# Side-chain changes in a minibinder against an almond disease resistance protein

An isoleucine projects from a target helix at the centre of this binding site, with an aspartate one turn before it and an arginine one turn after. The target is a CC-NBS-LRR class disease resistance protein from Prunus dulcis, possibly a single domain of it. All structures and binding effects here are model predictions, and experiments could show otherwise.

Target sequence: MANLAKLEFAALDLSGDNYLSWVLDAKIHLRANGLGQTIVDENDASPEENAKAMIFLRRHIHEALKSEYVVVDEPLVLWKALGERYDHQRTVTLPRARYE

Starting design: SDEEIEELEMMLEVAEEILEELREEEAELEEEEAEGGDEEIRRRKIPVRAAIAQALRIIARIKRKLRARQ

Predicted starting complex, target first:
Amino acid sequence: MANLAKLEFAALDLSGDNYLSWVLDAKIHLRANGLGQTIVDENDASPEENAKAMIFLRRHIHEALKSEYVVVDEPLVLWKALGERYDHQRTVTLPRARYE
Amino acid sequence: SDEEIEELEMMLEVAEEILEELREEEAELEEEEAEGGDEEIRRRKIPVRAAIAQALRIIARIKRKLRARQ
């Protein structure tokens, strides 16, 4: 996967102030490199695809977040965790069951 | 390089697809609001419009990089 990190988009800040921009940039990069399915529910991404997406996502989040989620090895799990943490307005993720 | 240009062109196409998806979501919310929407539907439109604005900024950035590479 050539040069995903060379297109300047800022790593997700610990505060989440750039979360919307980061999510859109991340979606674009993943889809453009054939990895869009890795962050979609009920995907059939291969272990190799998941590994590539994890490397990409970890490279584009703040070092403190990288440390906090060090044991996470699935991009969808990381993606959902970051959404739970920062997507307070539900701008870029599907609404989940509101009953919880 | 040619590989960088191809990647930027693919990213532009994807960004435009995402923008289209967001505009479709906005249109769906506008339709729901017109049919008797409540405050939650109106509140949902604000972040969708913010995402559209951000997608447009990203598209502009990709286009600038393409011009610089050509």

The 70-residue binder lays two helices across the site. The first covers target Ile28, Arg31 and Ala32, and the second runs past Leu20, Leu24 and Asp25. Each variant is made from the best design so far and compared with it. Changed residues always belong to the binder, and their contact partners to the target.

## Isoleucine 18 to valine, arginine 61 to serine

Binder Ile18 lies against target Lys27, Ile28 and Arg31, while Arg61 forms a salt bridge with Asp25. Shortening both is predicted to be damaging. Val18 no longer reaches Lys27, and Ser61 has no lasting partner, so either loss could be responsible.

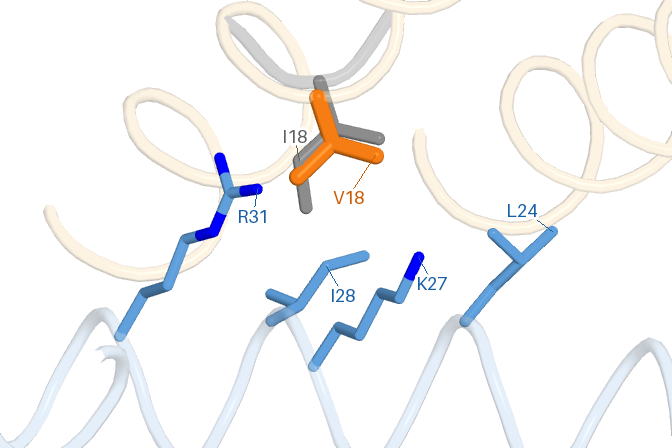
Isoleucine 18 to valine near target Lys27, Ile28 and Arg31, with the old side chain gray, the new one orange and target residues blue. Each close-up shows one of several predicted models, with close polar atoms joined by dashes; the text counts only contacts that most of the models share.

## Isoleucine 18 to glutamate

This change puts a charge at the same position, against target Lys27, Ile28 and Arg31. Computed binding goes down sharply, and the model cannot place the binder reliably. Despite the two basic neighbours, the position probably needs a nonpolar group to cover Ile28.

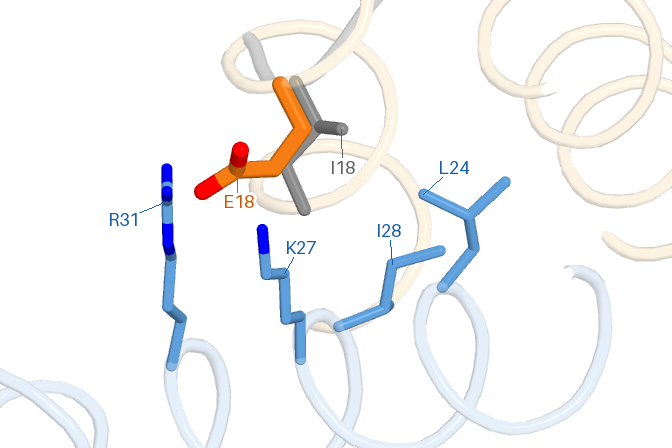
Isoleucine 18 to glutamate, overlaid on the earlier pose, near target Lys27, Ile28 and Arg31.

## Arginine 44 to histidine, arginine 61 to lysine

Binder Arg44 only grazes target Arg90 and Thr93, whereas Arg61 pairs with Asp25. The changes are predicted to be tolerated, but are not kept. His44 stays peripheral, and Lys61 hydrogen-bonds to the backbone of target Glu8, perhaps offsetting the lost salt bridge.

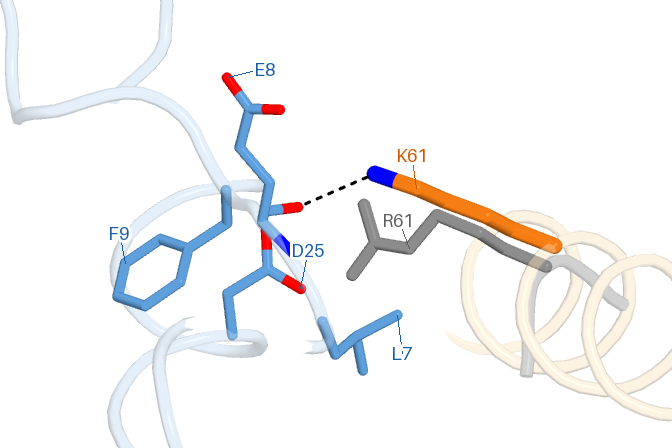
Arginine 61 to lysine near target Glu8 and Asp25.

## Methionine 10 to phenylalanine, methionine 11 to lysine

Binder Met10 rests on target Ala32, and Met11 on Leu7, Ile28 and His29. By the model, this variant is less likely to bind. Phe10 keeps Ala32, while Lys11 gives up Leu7 and Ile28 for a salt bridge to Glu8 and a hydrogen bond to His29. The binder shifts, and its Lys65 leaves Leu7. The polar gains seem not to repay the lost packing, though the two changes are not separated.

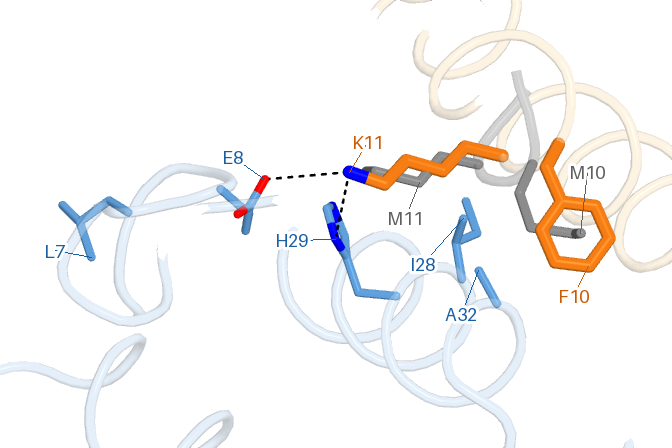
Methionine 10 to phenylalanine and methionine 11 to lysine near target Leu7, Glu8, Ile28, His29 and Ala32.

## Valine 14 to serine, isoleucine 18 to glutamate

Binder Val14 contacts target Ile28, Arg31 and Ala32, one turn from Ile18 on Lys27, Ile28 and Arg31. The pair is predicted to be severely damaging, leaving no dependable placement. Glu18 does this alone, so the effect of Ser14 is unknown.

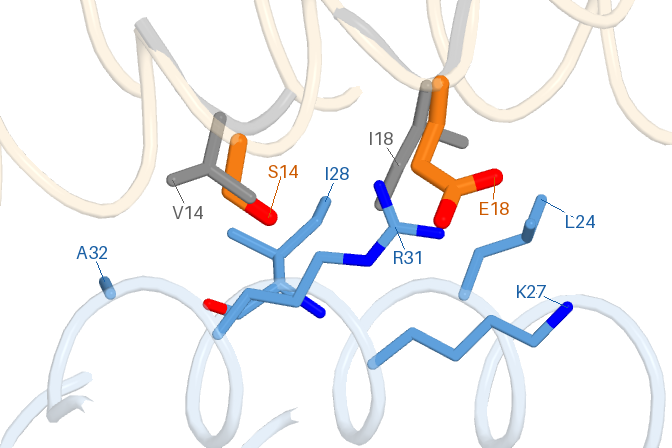
Valine 14 to serine and isoleucine 18 to glutamate, overlaid on the earlier pose, near target Ile28, Arg31 and Ala32.

## Valine 14 to alanine, proline 47 to tyrosine

Binder Val14 sits on target Ile28, Arg31 and Ala32, and Pro47 touches Thr91. Computed binding goes up, making this the best design so far. Ala14 retains all three contacts, Tyr47 lies against Leu20, and binder Glu17 gains a salt bridge to Arg31. A smaller residue may let the first helix settle while the ring covers more nonpolar surface, but neither change can take sole credit.

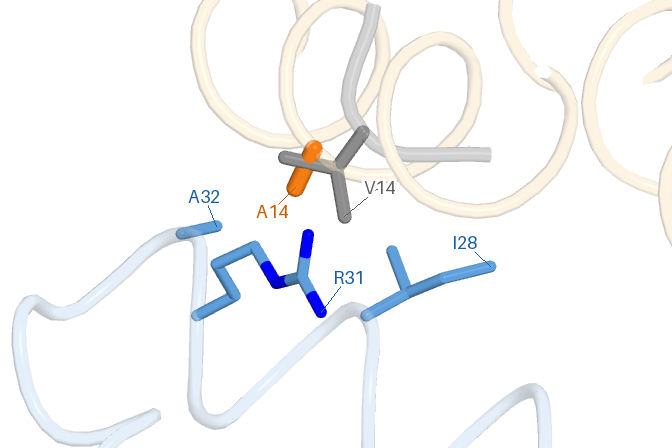
Valine 14 to alanine near target Ile28, Arg31 and Ala32.

## Methionine 10 to arginine, tyrosine 47 to phenylalanine

Binder Met10 meets target Ala32, and Tyr47 meets Leu20. Computed binding holds level, and neither change is retained. Arg10 still lies on Ala32 and adds a hydrogen bond to its backbone. Phe47 keeps Leu20, suggesting that the hydroxyl is dispensable.

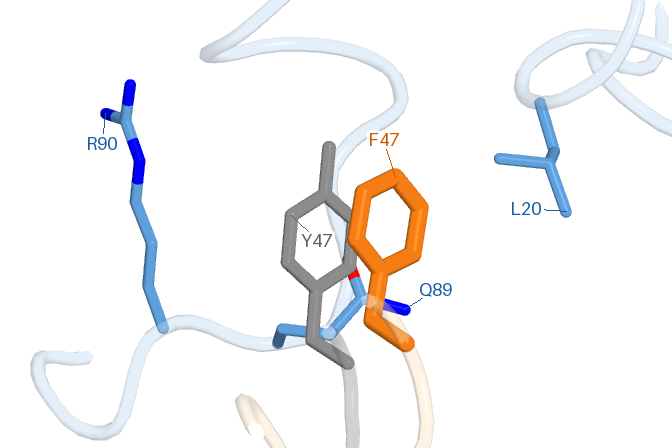
Tyrosine 47 to phenylalanine near target Leu20, Gln89 and Arg90.

## Arginine 69 to valine

Binder Arg69, near the C-terminus, has no persistent target contact. The change is predicted to be neutral and is dropped. Valine finds no partner either, as suits a position outside the interface.

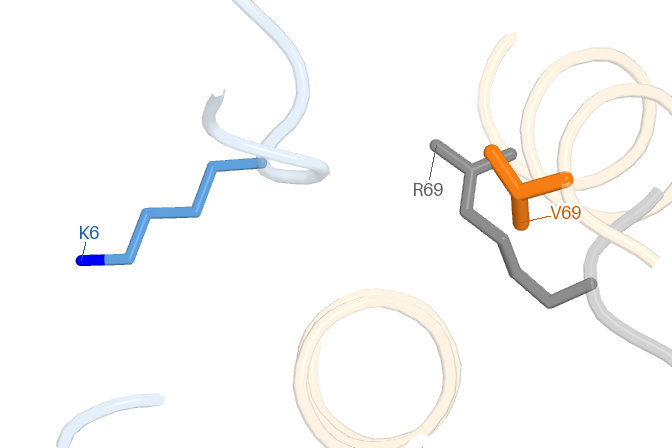
Arginine 69 to valine near target Lys6.

## Alanine 55 to valine, arginine 69 to glycine

Binder Ala55 just brushes target Leu24, and Arg69 is free. The variant is about as likely to bind, by the model, and is set aside. Val55 now presses on Leu24 and Gly69 stays unengaged, so the added packing brings no evident gain.

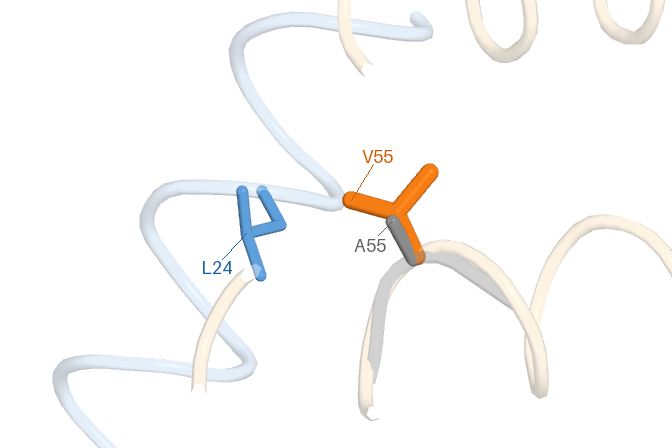
Alanine 55 to valine near target Leu24.

## Glutamate 17 to leucine, glutamate 39 to aspartate

Binder Glu17 pairs with target Arg31, while Glu39 has no regular partner. Both changes together are predicted to be tolerated, without being adopted. Leu17 hardly reaches Arg31, Asp39 stays free, and binder Ile58 gains contact with Asp25. The salt bridge appears expendable, perhaps because binder Glu21 also pairs with Arg31.

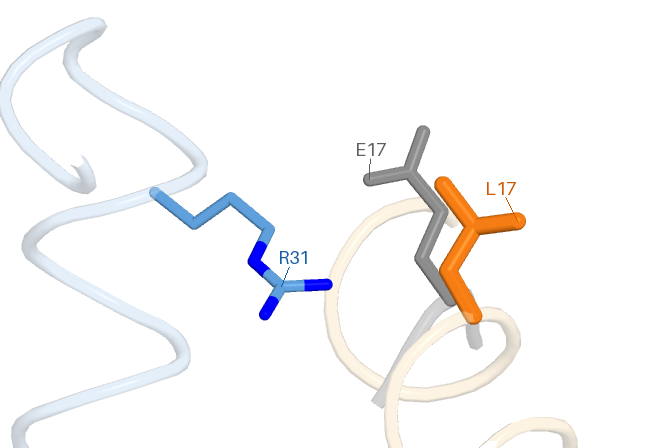
Glutamate 17 to leucine near target Arg31.

## Alanine 15 to glutamate, lysine 65 to leucine

Binder Ala15 lies on target Ile28, and Lys65 here skims Lys6. Computed binding falls steeply, with no reliable bound arrangement. A carboxylate forced against Ile28 is the likelier cause, although Leu65 may contribute.

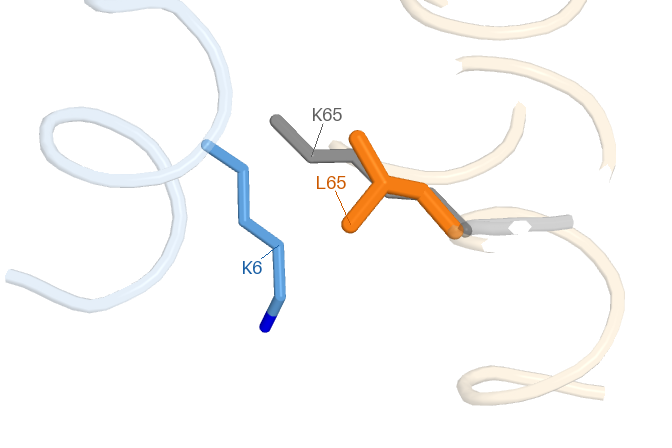
Lysine 65 to leucine, overlaid on the earlier pose, near target Lys6.

## Methionine 11 to leucine

Binder Met11 now contacts target Leu7, Ile28, His29 and Ala32. The change is predicted to be advantageous, and this variant becomes the best design so far. Leu11 keeps the same partners, and binder Ile58 gains contact with Asp25. The branched, less flexible leucine may fit this largely nonpolar patch more snugly.

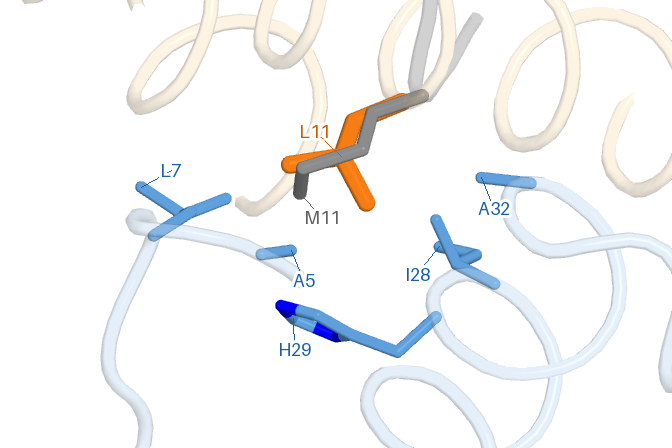
Methionine 11 to leucine near target Leu7, Ile28, His29 and Ala32.

## Leucine 11 to phenylalanine, glutamate 17 to aspartate

Binder Leu11 sits among target Leu7, Ile28, His29 and Ala32, and Glu17 bridges to Arg31. The model makes this variant far less likely to bind. Phe11 loses Leu7, Asp17 scarcely reaches Arg31, and the binder moves, pulling its Ile58 off Leu24 and Asp25 and its Ile62 off Leu7. Since losing the Glu17 bridge is tolerated in an earlier variant, the bulky ring is the probable cause.

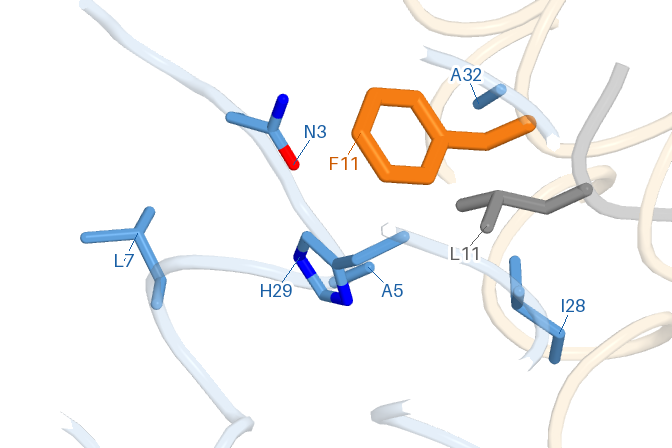
Leucine 11 to phenylalanine near target Leu7, Ile28, His29 and Ala32.

## Alanine 15 to glycine

The methyl group of binder Ala15 touches target Ile28. Removing it leaves computed binding about the same, and alanine stays. Gly15 makes only marginal contact, and binder Tyr47 loses Gln89, so neither contact seems essential.

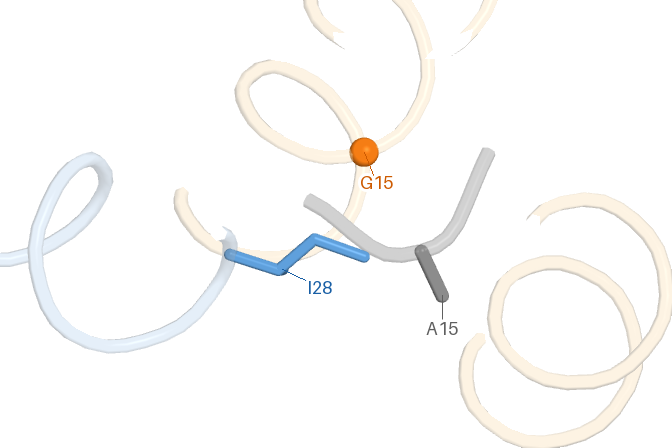
Alanine 15 to glycine near target Ile28.

## Leucine 11 to aspartate, tyrosine 47 to phenylalanine

Binder Leu11 covers target Leu7, Ile28, His29 and Ala32, while Tyr47 contacts Leu20 and Gln89. The pair is predicted to be strongly damaging. Asp11 largely withdraws from its patch, Phe47 keeps only Leu20, and binder Ile62 and Lys65 lose Leu7. Phe47 is tolerated in an earlier variant, which points to the short, charged aspartate.

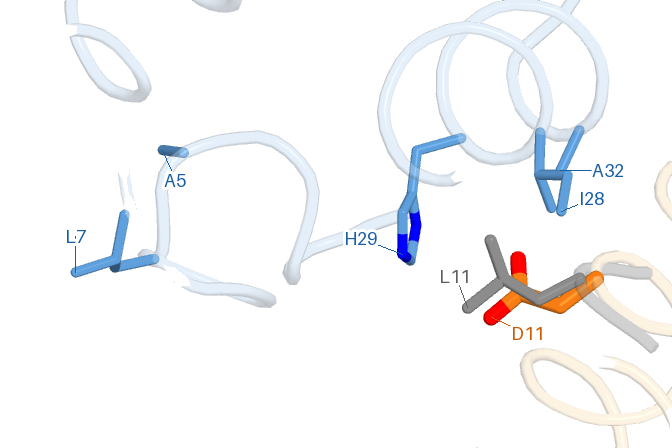
Leucine 11 to aspartate near target Leu7, Ile28, His29 and Ala32.

## Alanine 15 to leucine

This change enlarges binder Ala15, which faces target Ile28. Computed binding goes down by a wide margin. Leu15 still touches Ile28, but binder Leu11 loses Ala32, and Ile58 loses Leu24 and Asp25. The larger side chain probably props the binder away from the surface.

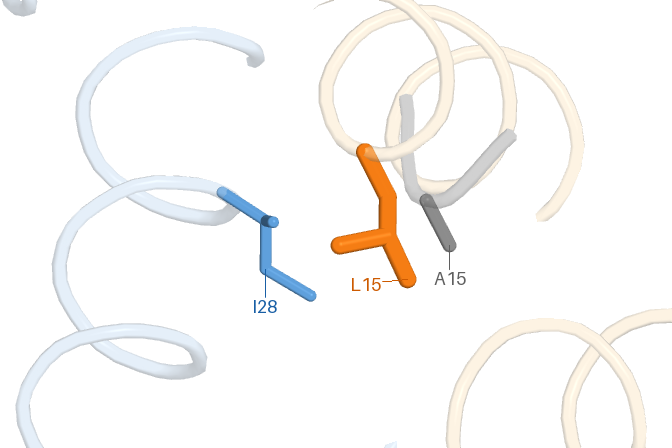
Alanine 15 to leucine near target Ile28.

## Leucine 8 to asparagine, glutamate 17 to alanine

Binder Leu8 has no stable contact at this stage, and Glu17 pairs with target Arg31. The changes are predicted to be tolerated and are not carried forward. Asn8 is unengaged, Ala17 only grazes Arg31, and binder Leu11, Ile62 and Lys65 all lose Leu7. The contacts do not explain why these losses cost so little.

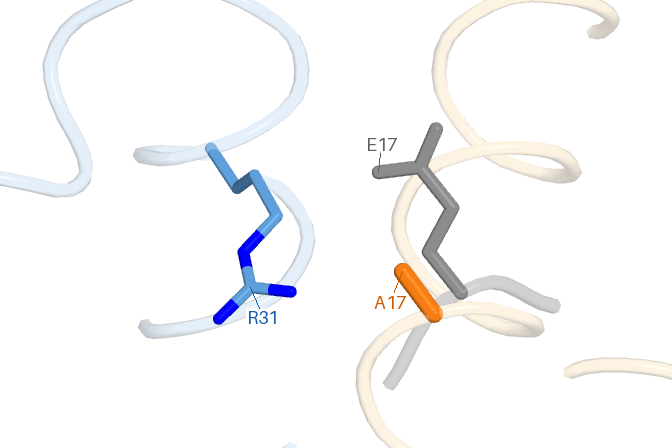
Glutamate 17 to alanine near target Arg31.

## Glutamate 26 to leucine, arginine 43 to glutamate

Binder Glu26 has no consistent partner, and Arg43 lightly touches target Gln89. Computed binding is essentially unchanged, so the variant is set aside. Neither new residue engages the target, consistent with peripheral positions, although binder Leu11 loses Leu7.

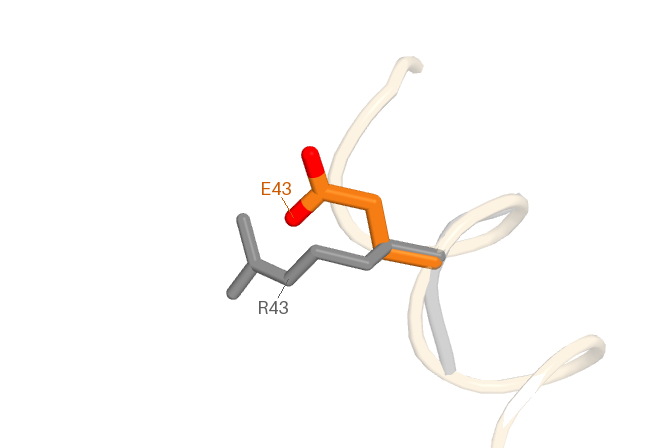
Arginine 43 to glutamate, with the old binder overlaid on the new pose and no target residue close enough to draw.

## Isoleucine 58 to glutamate

Binder Ile58 spans target Leu24, Asp25 and Ile28. The variant is less likely to bind, by the model. Glu58 keeps Ile28 but loses Leu24 and brings its negative charge close to Asp25, while binder Lys65 leaves Leu7. Repulsion and lost packing probably both contribute.

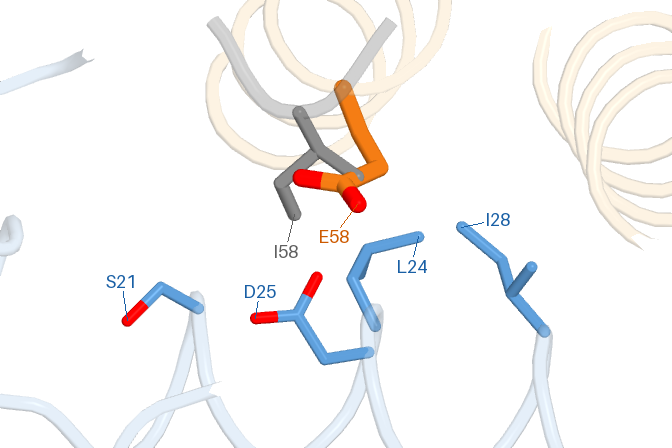
Isoleucine 58 to glutamate near target Leu24, Asp25 and Ile28.

## The final design

The best design overall carries valine 14 to alanine, proline 47 to tyrosine and methionine 11 to leucine. It is far more likely to bind than the starting design, by the model, and its interface is predicted with confidence.

Final sequence: SDEEIEELEMLLEAAEEILEELREEEAELEEEEAEGGDEEIRRRKIYVRAAIAQALRIIARIKRKLRARQ

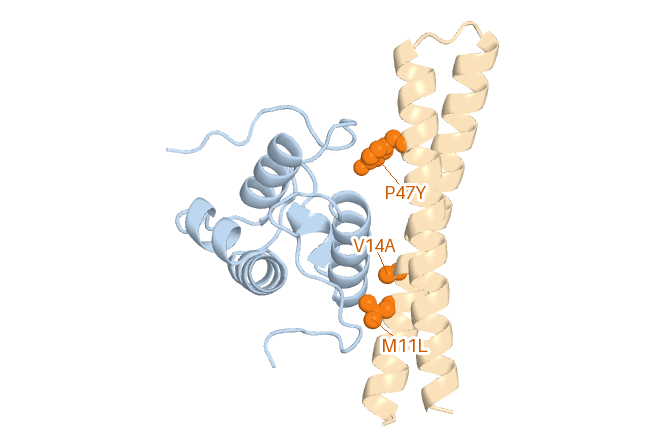
The final complex, with the target pale blue, the binder pale orange and side chains that differ from the start as orange spheres.

## What the target wants from a binder

The predictions favor close nonpolar packing around target Ile28, supplied by binder positions 11, 14, 15, 18 and 58. Leucine is the best residue tried at 11, and isoleucine suits 18 and 58. Position 15 needs a small residue, alanine or glycine. Alanine at 14 is favored together with tyrosine at 47, whose ring covers target Leu20.

Around this core, binder Glu17 and Glu21 pair with target Arg31, and Arg61 with Asp25. The bridges from 17 and 61 each appear replaceable, while Glu21 is untested. Binder positions 8, 26, 39, 43, 44 and 69 accept the changes tried with little predicted effect.

The predictions argue against charge in the core, most directly glutamate at 18 or 58 and probably charged residues at 11 and 15. They also disfavor excess bulk, such as leucine at 15 and, by inference, phenylalanine at 11.